# Designing a nanobody against a Rap1a/Tai family immunity protein

The target is a Rap1a/Tai family immunity protein from Nitrobacteraceae, or possibly one domain of it.

Target sequence: MSEESARAFLQGYCAGLVVGLRYMYDDACVPDGATPNQVLRVVVQYIDSRPARLHEDFRILALEAMKQSWPCNR

Starting nanobody, numbered sequentially along the chain: QVQLVESGGGSVQPGESLRLSCQASGRNSYLDLVAWYRQAPGKQRELVARIAGRLLIDYGDSAWGRFTISRDNTRNTVYLQMTSLNVEDTAVYYCNGRVLPTPGSPESGDYWGRGTQVTVSS

The two are predicted to dock like this:
Amino acid sequence: MSEESARAFLQGYCAGLVVGLRYMYDDACVPDGATPNQVLRVVVQYIDSRPARLHEDFRILALEAMKQSWPCNR
Amino acid sequence: QVQLVESGGGSVQPGESLRLSCQASGRNSYLDLVAWYRQAPGKQRELVARIAGRLLIDYGDSAWGRFTISRDNTRNTVYLQMTSLNVEDTAVYYCNGRVLPTPGSPESGDYWGRGTQVTVSS
């Protein structure tokens, strides 16, 4: 696999993972109009701004990011 | 503070089933993530199952196909249904609960129960 193909695959994998988490995680309230790219950017910014936590599970950090940006009303 | 109490452990023979319960209590006791871990003597603690919200579930390799995690929010309780138990499943099983921060509730939490013993022997 070329370096370009591997990078594109990894980027697609991360976006796909975030879309799956958004669908399955019912304790955050992501707006119906938010695009997959918007959700991914929110997740990436959350993680990148916390370098001391980069060793933690990406999936859990993503849930945290979604709940922080889009808490359910209560 | 959230308190977690495990129950349902005990001694059974290979092939039998057990259901573990983890009940959460205390102020703000809804847990965003609940997990079951286990630790056998001389081994590292390992993930058995985790549930986030009601639908997002992960199973550890040892649990796949035999164990089911489920959640009852009306009782604030998470269950681990264990079937086809074998001797390698003997361990202390721990409930872990996490509260994720929000803008309106910035405090996070990471809580552990004391564990419940499961022993599988003939």
């Amino acid at each position: 696999m070329s370096e370009e193909s591997a990078r594109a695959f990894l980027q697609g994998y991360c976006a796909g993972l975030v879309v799956g988490l958004r669908y399955m995680y019912d304790d955050a309230c992501v707006p119906d109009g938010a695009t997959p790219n918007q959700v991914l950017r929110v997740v990436v910014q959350y993680i990148d701004s916390r370098p001391a936590r980069l060793h933690e599970d990406f999936r859990i950090l993503a849930l945290e990011a979604m709940k922080q940006s889009w808490p359910c009303n209560r | 503070q959230v308190q977690l109490v495990e129950s349902g452990g005990g001694s059974v023979q290979p092939g039998e089933s057990l259901r573990l319960s983890c009940q959460a209590s205390g102020r703000n006791s809804y847990l965003d993530l609940v997990a079951w871990y286990r630790q056998a003597p001389g081994k590292q603690r390992e993930l058995v199952a985790r549930i986030a919200g009601r639908l997002l579930i992960d199973y550890g390799d040892s649990a796949w196909g035999r164990f089911t995690i489920s959640r009852d929010n009306t009782r604030n309780t998470v269950y681990l249904q264990m079937t086809s138990l074998n001797v390698e499943d003997t361990a202390v099983y721990y409930c872990n609960g996490r509260v994720l921060p929000t803008p309106g509730s910035p405090e996070s939490g990471d809580y552990w129960g004391r564990g419940t013993q499961v022993t599988v022997s003939s």

Every structure and effect described here comes from computational prediction rather than measurement.

## Mutant 1

Once the binder's D to M at position 32 and R to H at position 54 are made, the predicted interaction is undermined. D32 in CDR1 forms a salt bridge with target K67, and R54 in CDR2 forms one with target D26. Both charges go at once, and the mutant cannot be placed reliably. The starting design remains the template for further substitutions.

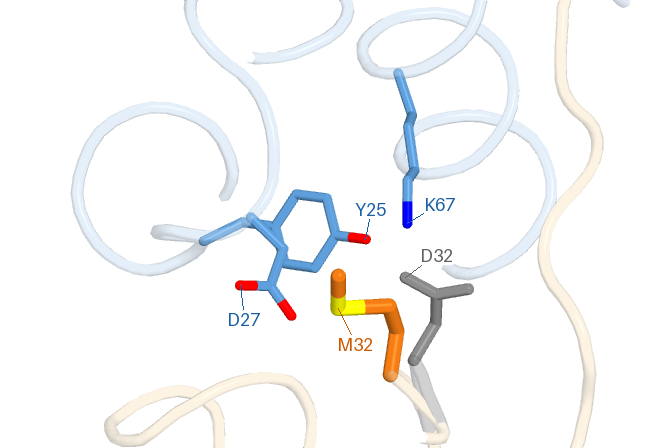
D to M at position 32, overlaid on the earlier pose, with the old side chain gray, the new one orange and target Y25, D27 and K67 blue. These views use one predicted model apiece and draw its polar contacts as dashes; the text counts only contacts that most of the models share.

## Mutant 2

D to G at position 32 makes predicted binding weaker, and again no dependable pose emerges. Although D32 sits near the like charge of target D27, its pairing with K67 seems to outweigh that cost. Glycine may also loosen the loop.

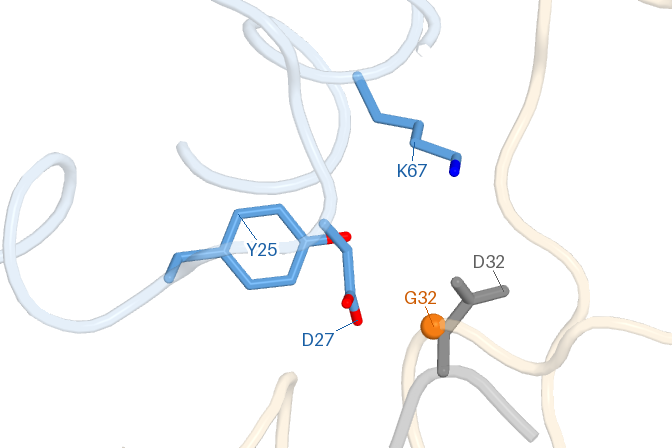
D to G at position 32, near target Y25, D27 and K67.

## Mutant 3

With L to W at position 56 and D to Q at position 58, both in CDR2, the modelled interaction is favoured. L56 lies against target L21, M24, Y25 and L63. The larger tryptophan gives up Y25 but reaches R59 and I60, plausibly filling this mostly hydrophobic patch better.

Q58 loses the salt bridge to target R59, while binder R50 no longer sits near that like charge. Both substitutions enter the template.

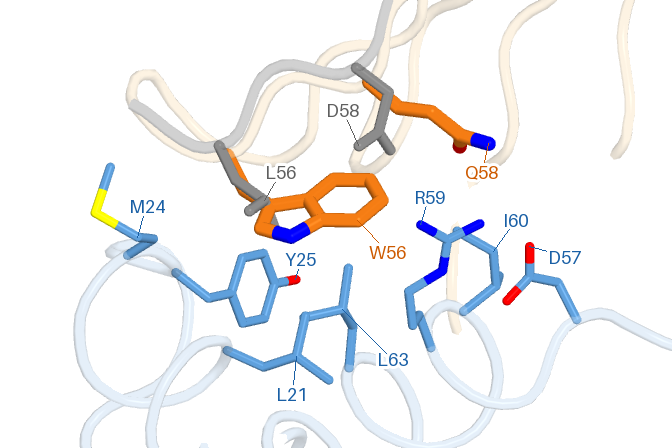
L to W at position 56 and D to Q at position 58, with target L21, M24, Y25, D57, R59, I60 and L63.

## Mutant 4

Once D to E at position 32 and L to N at position 55 are introduced, the predicted interaction weakens sharply, leaving no trustworthy pose. Glutamate keeps the charge but may be too long for the space by target K67. Asparagine puts a polar group where CDR2's L55 touches target M24. Either could be responsible.

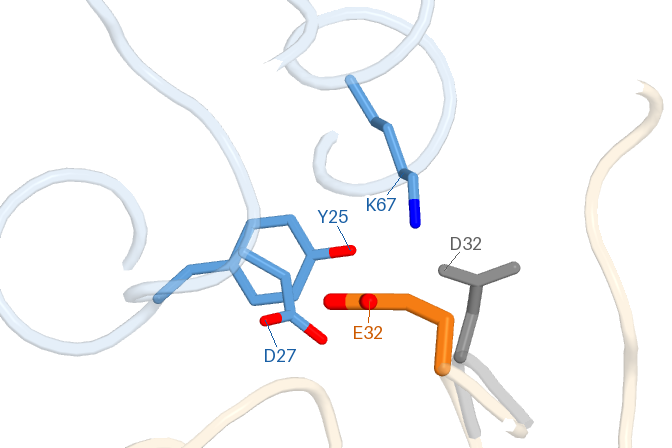
D to E at position 32, overlaid on the earlier pose beside target Y25, D27 and K67.

## Mutant 5

As for L to Y at position 33 with L to R at position 55, the binder is expected to bind worse. Y33 in CDR1 keeps leucine's contact with target I60 and adds a hydrogen bond to E64. R55 stays against target M24 and hydrogen-bonds to the Y23 backbone.

In CDR3, R98 gains a salt bridge with target E56, but P103 leaves target Q68. The new polar contacts may not repay the cost of shedding water.

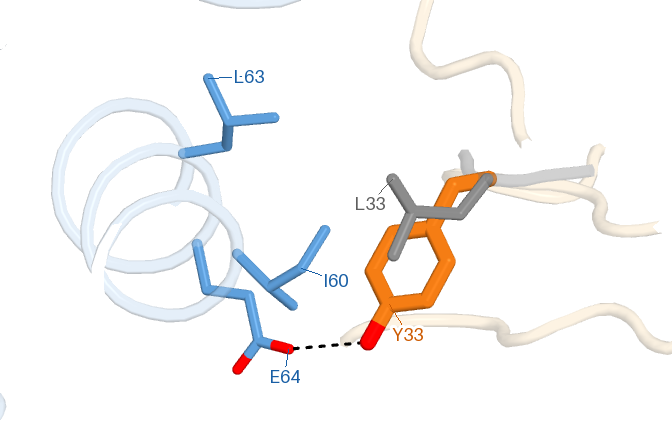
L to Y at position 33, with target I60, L63 and E64.

## Mutant 6

The mutant with Y to F at position 30 is predicted to bind less avidly than the template. This CDR1 ring still touches target D27 and now meets R74, but without a hydroxyl it cannot hydrogen-bond to D27. That bond is the likely reason tyrosine is preferred.

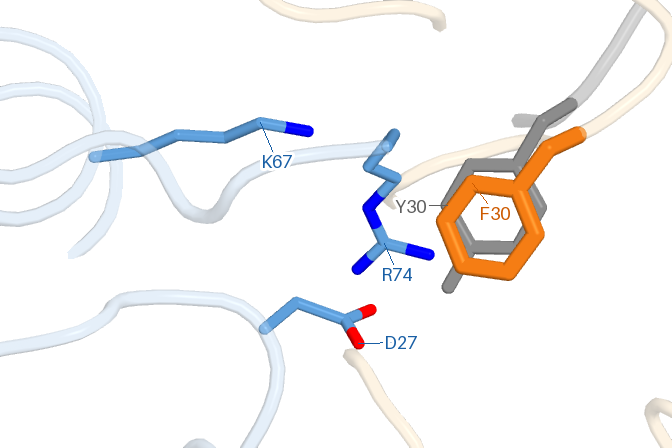
Y to F at position 30, with target D27, K67 and R74.

## Mutant 7

Once Q to D at position 58 and T to F at position 102 are made, the computed interaction is undermined. D58 restores the salt bridge with target R59, and binder R50 pairs with target D57 while again approaching R59. In CDR3, F102 keeps threonine's contact with target K67 but loses P71. The added salt bridges do not guarantee a gain, and neither substitution can be blamed alone.

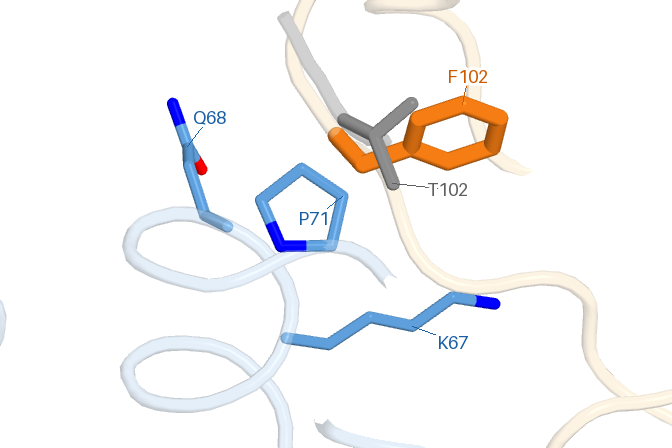
T to F at position 102, with target K67, Q68 and P71.

## Mutant 8

G to S at position 53 together with L to G at position 100 makes predicted binding much weaker, and the pose becomes uncertain. G53 in CDR2 just grazes target Y25, D26 and D27, where a side chain might crowd the loop. Glycine at 100 strips away the CDR3 side chain that rests on target E64.

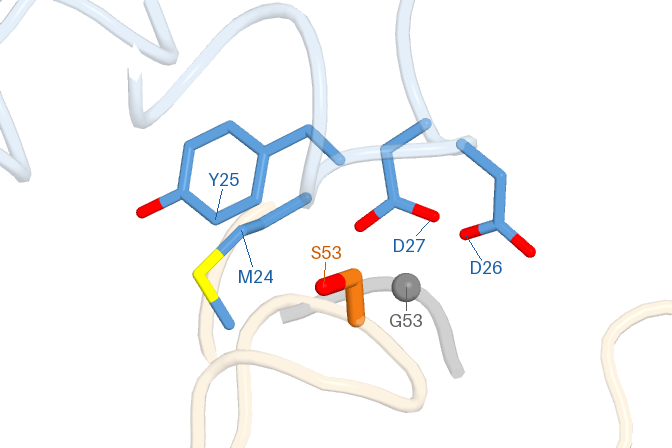
G to S at position 53, with target M24, Y25, D26 and D27.

## Mutant 9

With L to F at position 100, the modelled interaction is favoured. In the template, leucine touches only target E64, whereas phenylalanine also reaches I60 and L63. The broad ring probably extends the hydrophobic surface already covered by binder W56. Binder R50 also gains a salt bridge with target D57, though it nears the positive R59. F100 joins the template.

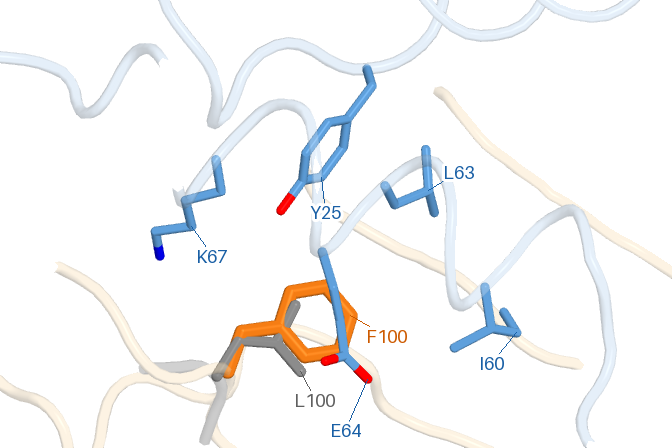
L to F at position 100, with target Y25, I60, L63, E64 and K67.

## Mutant 10

Once L to I at position 55 and T to A at position 102 are introduced, the predicted interaction weakens. I55 keeps target M24 and adds D26, but A102 loses threonine's hold on target K67. That loss is one possible cause, and isoleucine's branched shape is another.

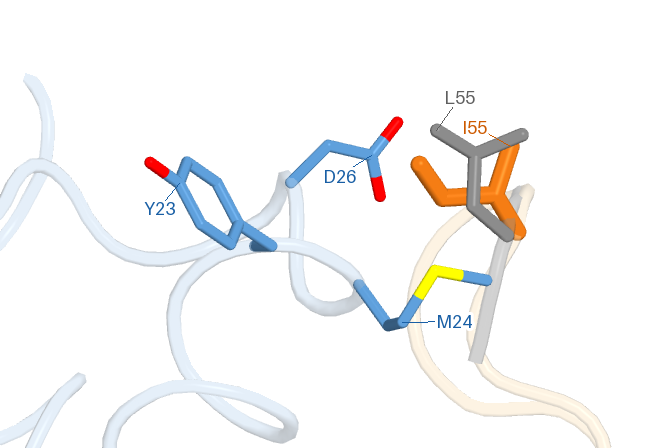
L to I at position 55, with target Y23, M24 and D26.

## Mutant 11

As for F to I at position 100 with P to D at position 101, the binder ends up binding worse in the prediction. I100 touches target E64 and K67 but abandons I60 and L63. D101 hydrogen-bonds to target Q68, which proline only brushes, yet may leave CDR3 floppier. Binder R50 also loses its bridge to target D57.

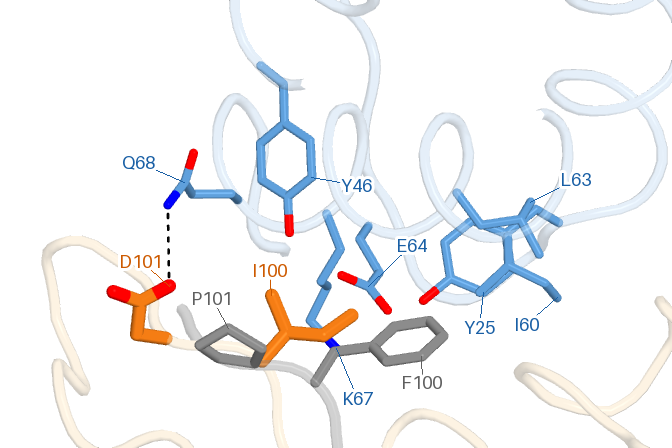
F to I at position 100 and P to D at position 101, with target Y46, I60, L63, E64, K67 and Q68.

## Mutant 12

The mutant with G to P at position 53 and L to F at position 55 is expected to bind far less avidly than the template. F55 retains target M24. P53 now presses on target Y25, while binder A52 loses that contact and R50 loses target D57. Proline may distort a turn that needs glycine's flexibility, although it is not tested alone.

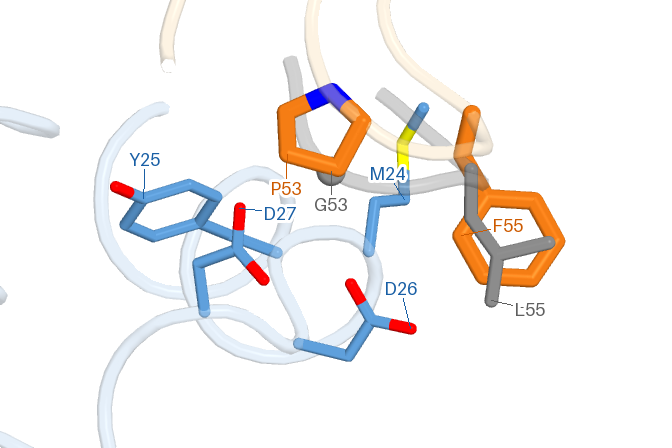
G to P at position 53 and L to F at position 55, with target M24, Y25, D26 and D27.

## Mutant 13

Once Y to N at position 30 is made, the modelled interaction is undermined. Asparagine can form hydrogen bonds but appears too short to reach target D27, and it holds no lasting contact. Binder R75 pairs with D27 instead, while R54 loses its salt bridge to target D26.

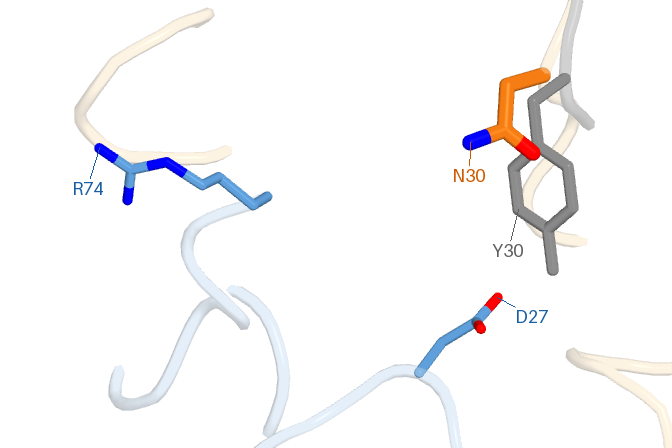
Y to N at position 30, with target D27 and R74.

## Mutant 14

L to Y at position 55 with G to S at position 109 makes predicted binding stronger. Y55 keeps target M24 and extends to D26, and a ring with a polar tip plausibly suits this boundary between greasy and charged surface. Position 109 in CDR3 has no stable target contact either way, though an indirect effect remains possible. Binder T102 lets go of target K67, so that contact looks dispensable. Both substitutions enter the template.

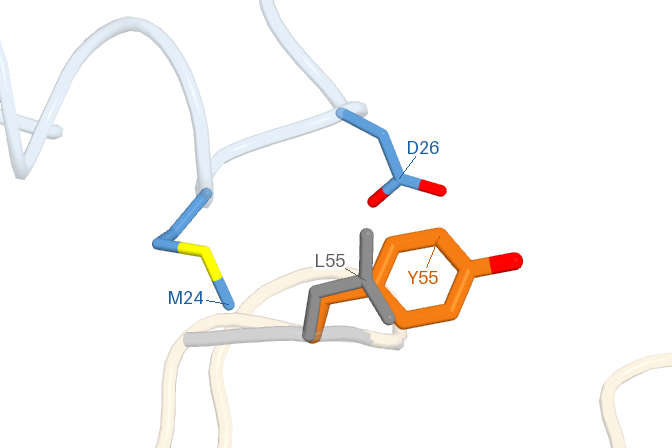
L to Y at position 55, with target M24 and D26.

## Mutant 15

With Y to I at position 30 and F to I at position 100, the computed interaction is strongly disfavoured. I30 loses tyrosine's hold on target D27, and I100 again trades target I60 and L63 for K67. The disruption seems to spread to CDR2, where W56 loses a backbone hydrogen bond with target M24 and R50 parts from target D57.

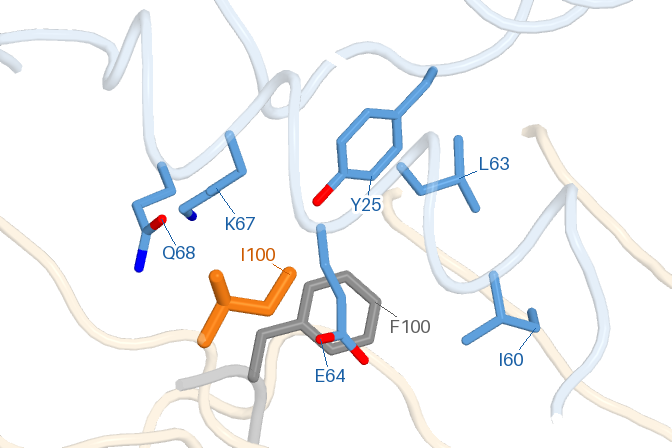
F to I at position 100, with target Y25, I60, L63, E64, K67 and Q68.

## Mutant 16

Once R to Y at position 54 and Y to W at position 55 are introduced, the predicted interaction weakens. Y54 keeps the backbone hydrogen bond to target D26 but cannot form the salt bridge. W55 gains a backbone hydrogen bond to D26 and loses target M24. Two bulky neighbouring rings may fit poorly here.

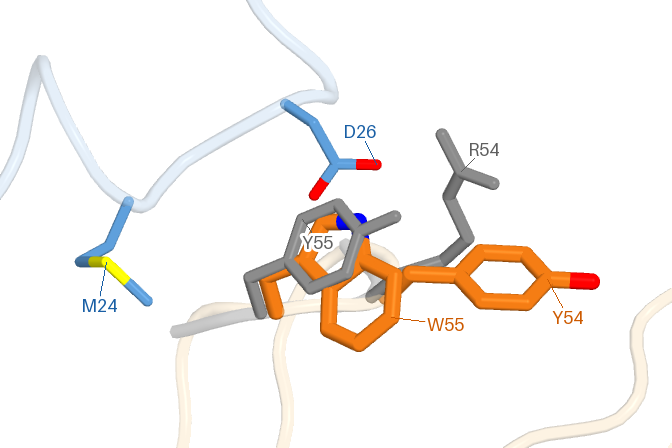
R to Y at position 54 and Y to W at position 55, with target M24 and D26.

## Mutant 17

As for R to N at position 54, the binder is predicted to bind about as well as before. Asparagine preserves the backbone hydrogen bond to target D26 and replaces the salt bridge with another hydrogen bond. A positive charge therefore seems optional here. The template keeps R54.

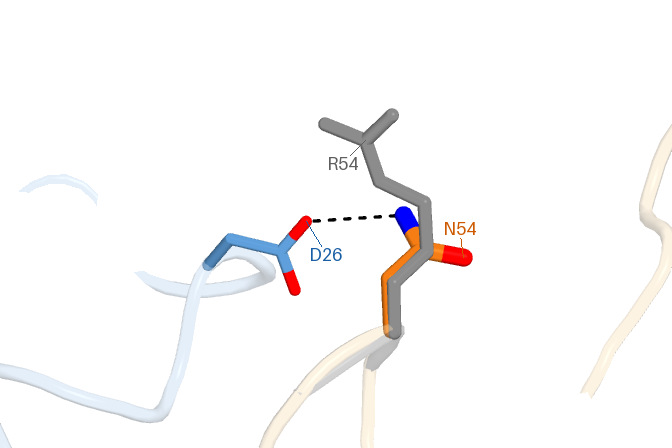
R to N at position 54, with target D26.

## What this target wants

The best design is mutant 14, which carries Y55, W56, Q58, F100 and S109. It is predicted to bind far better than the starting nanobody, with moderate confidence in the modelled interface.

Final sequence: QVQLVESGGGSVQPGESLRLSCQASGRNSYLDLVAWYRQAPGKQRELVARIAGRYWIQYGDSAWGRFTISRDNTRNTVYLQMTSLNVEDTAVYYCNGRVFPTPGSPESSDYWGRGTQVTVSS

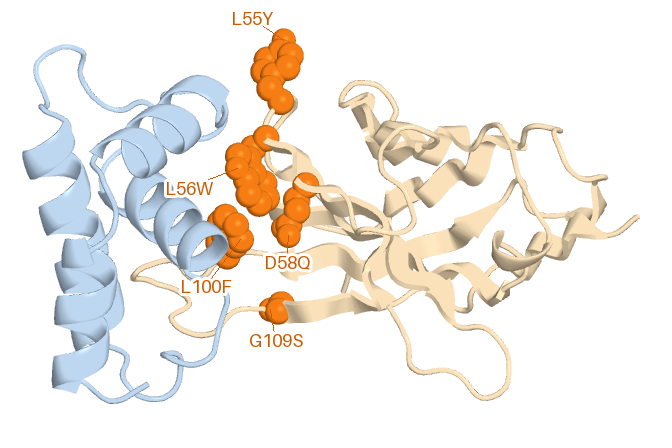
The final complex, with the target pale blue, the binder pale orange and side chains that differ from the start as orange spheres.

The predictions favour large aromatic side chains over the target's helical patch of L21, M24, I60 and L63. Binder W56 and F100 cover it, with L33 against I60 and Y55 spanning M24 and D26. Of the gains, only F100 is shown in isolation.

Around that core, they favour specific polar partners: binder Y30 for target D27, D32 for K67, and arginine or asparagine at 54 for D26. Binder R50 and R98 add salt bridges to acidic target residues.

The predictions argue against removing the Y30 hydroxyl or replacing D32. With less certainty, because the substitutions come in pairs, they also disfavour shrinking position 100, replacing G53 or P101, and putting asparagine or arginine at 55. Extra hydrogen bonds or salt bridges alone are no assurance of better predicted binding.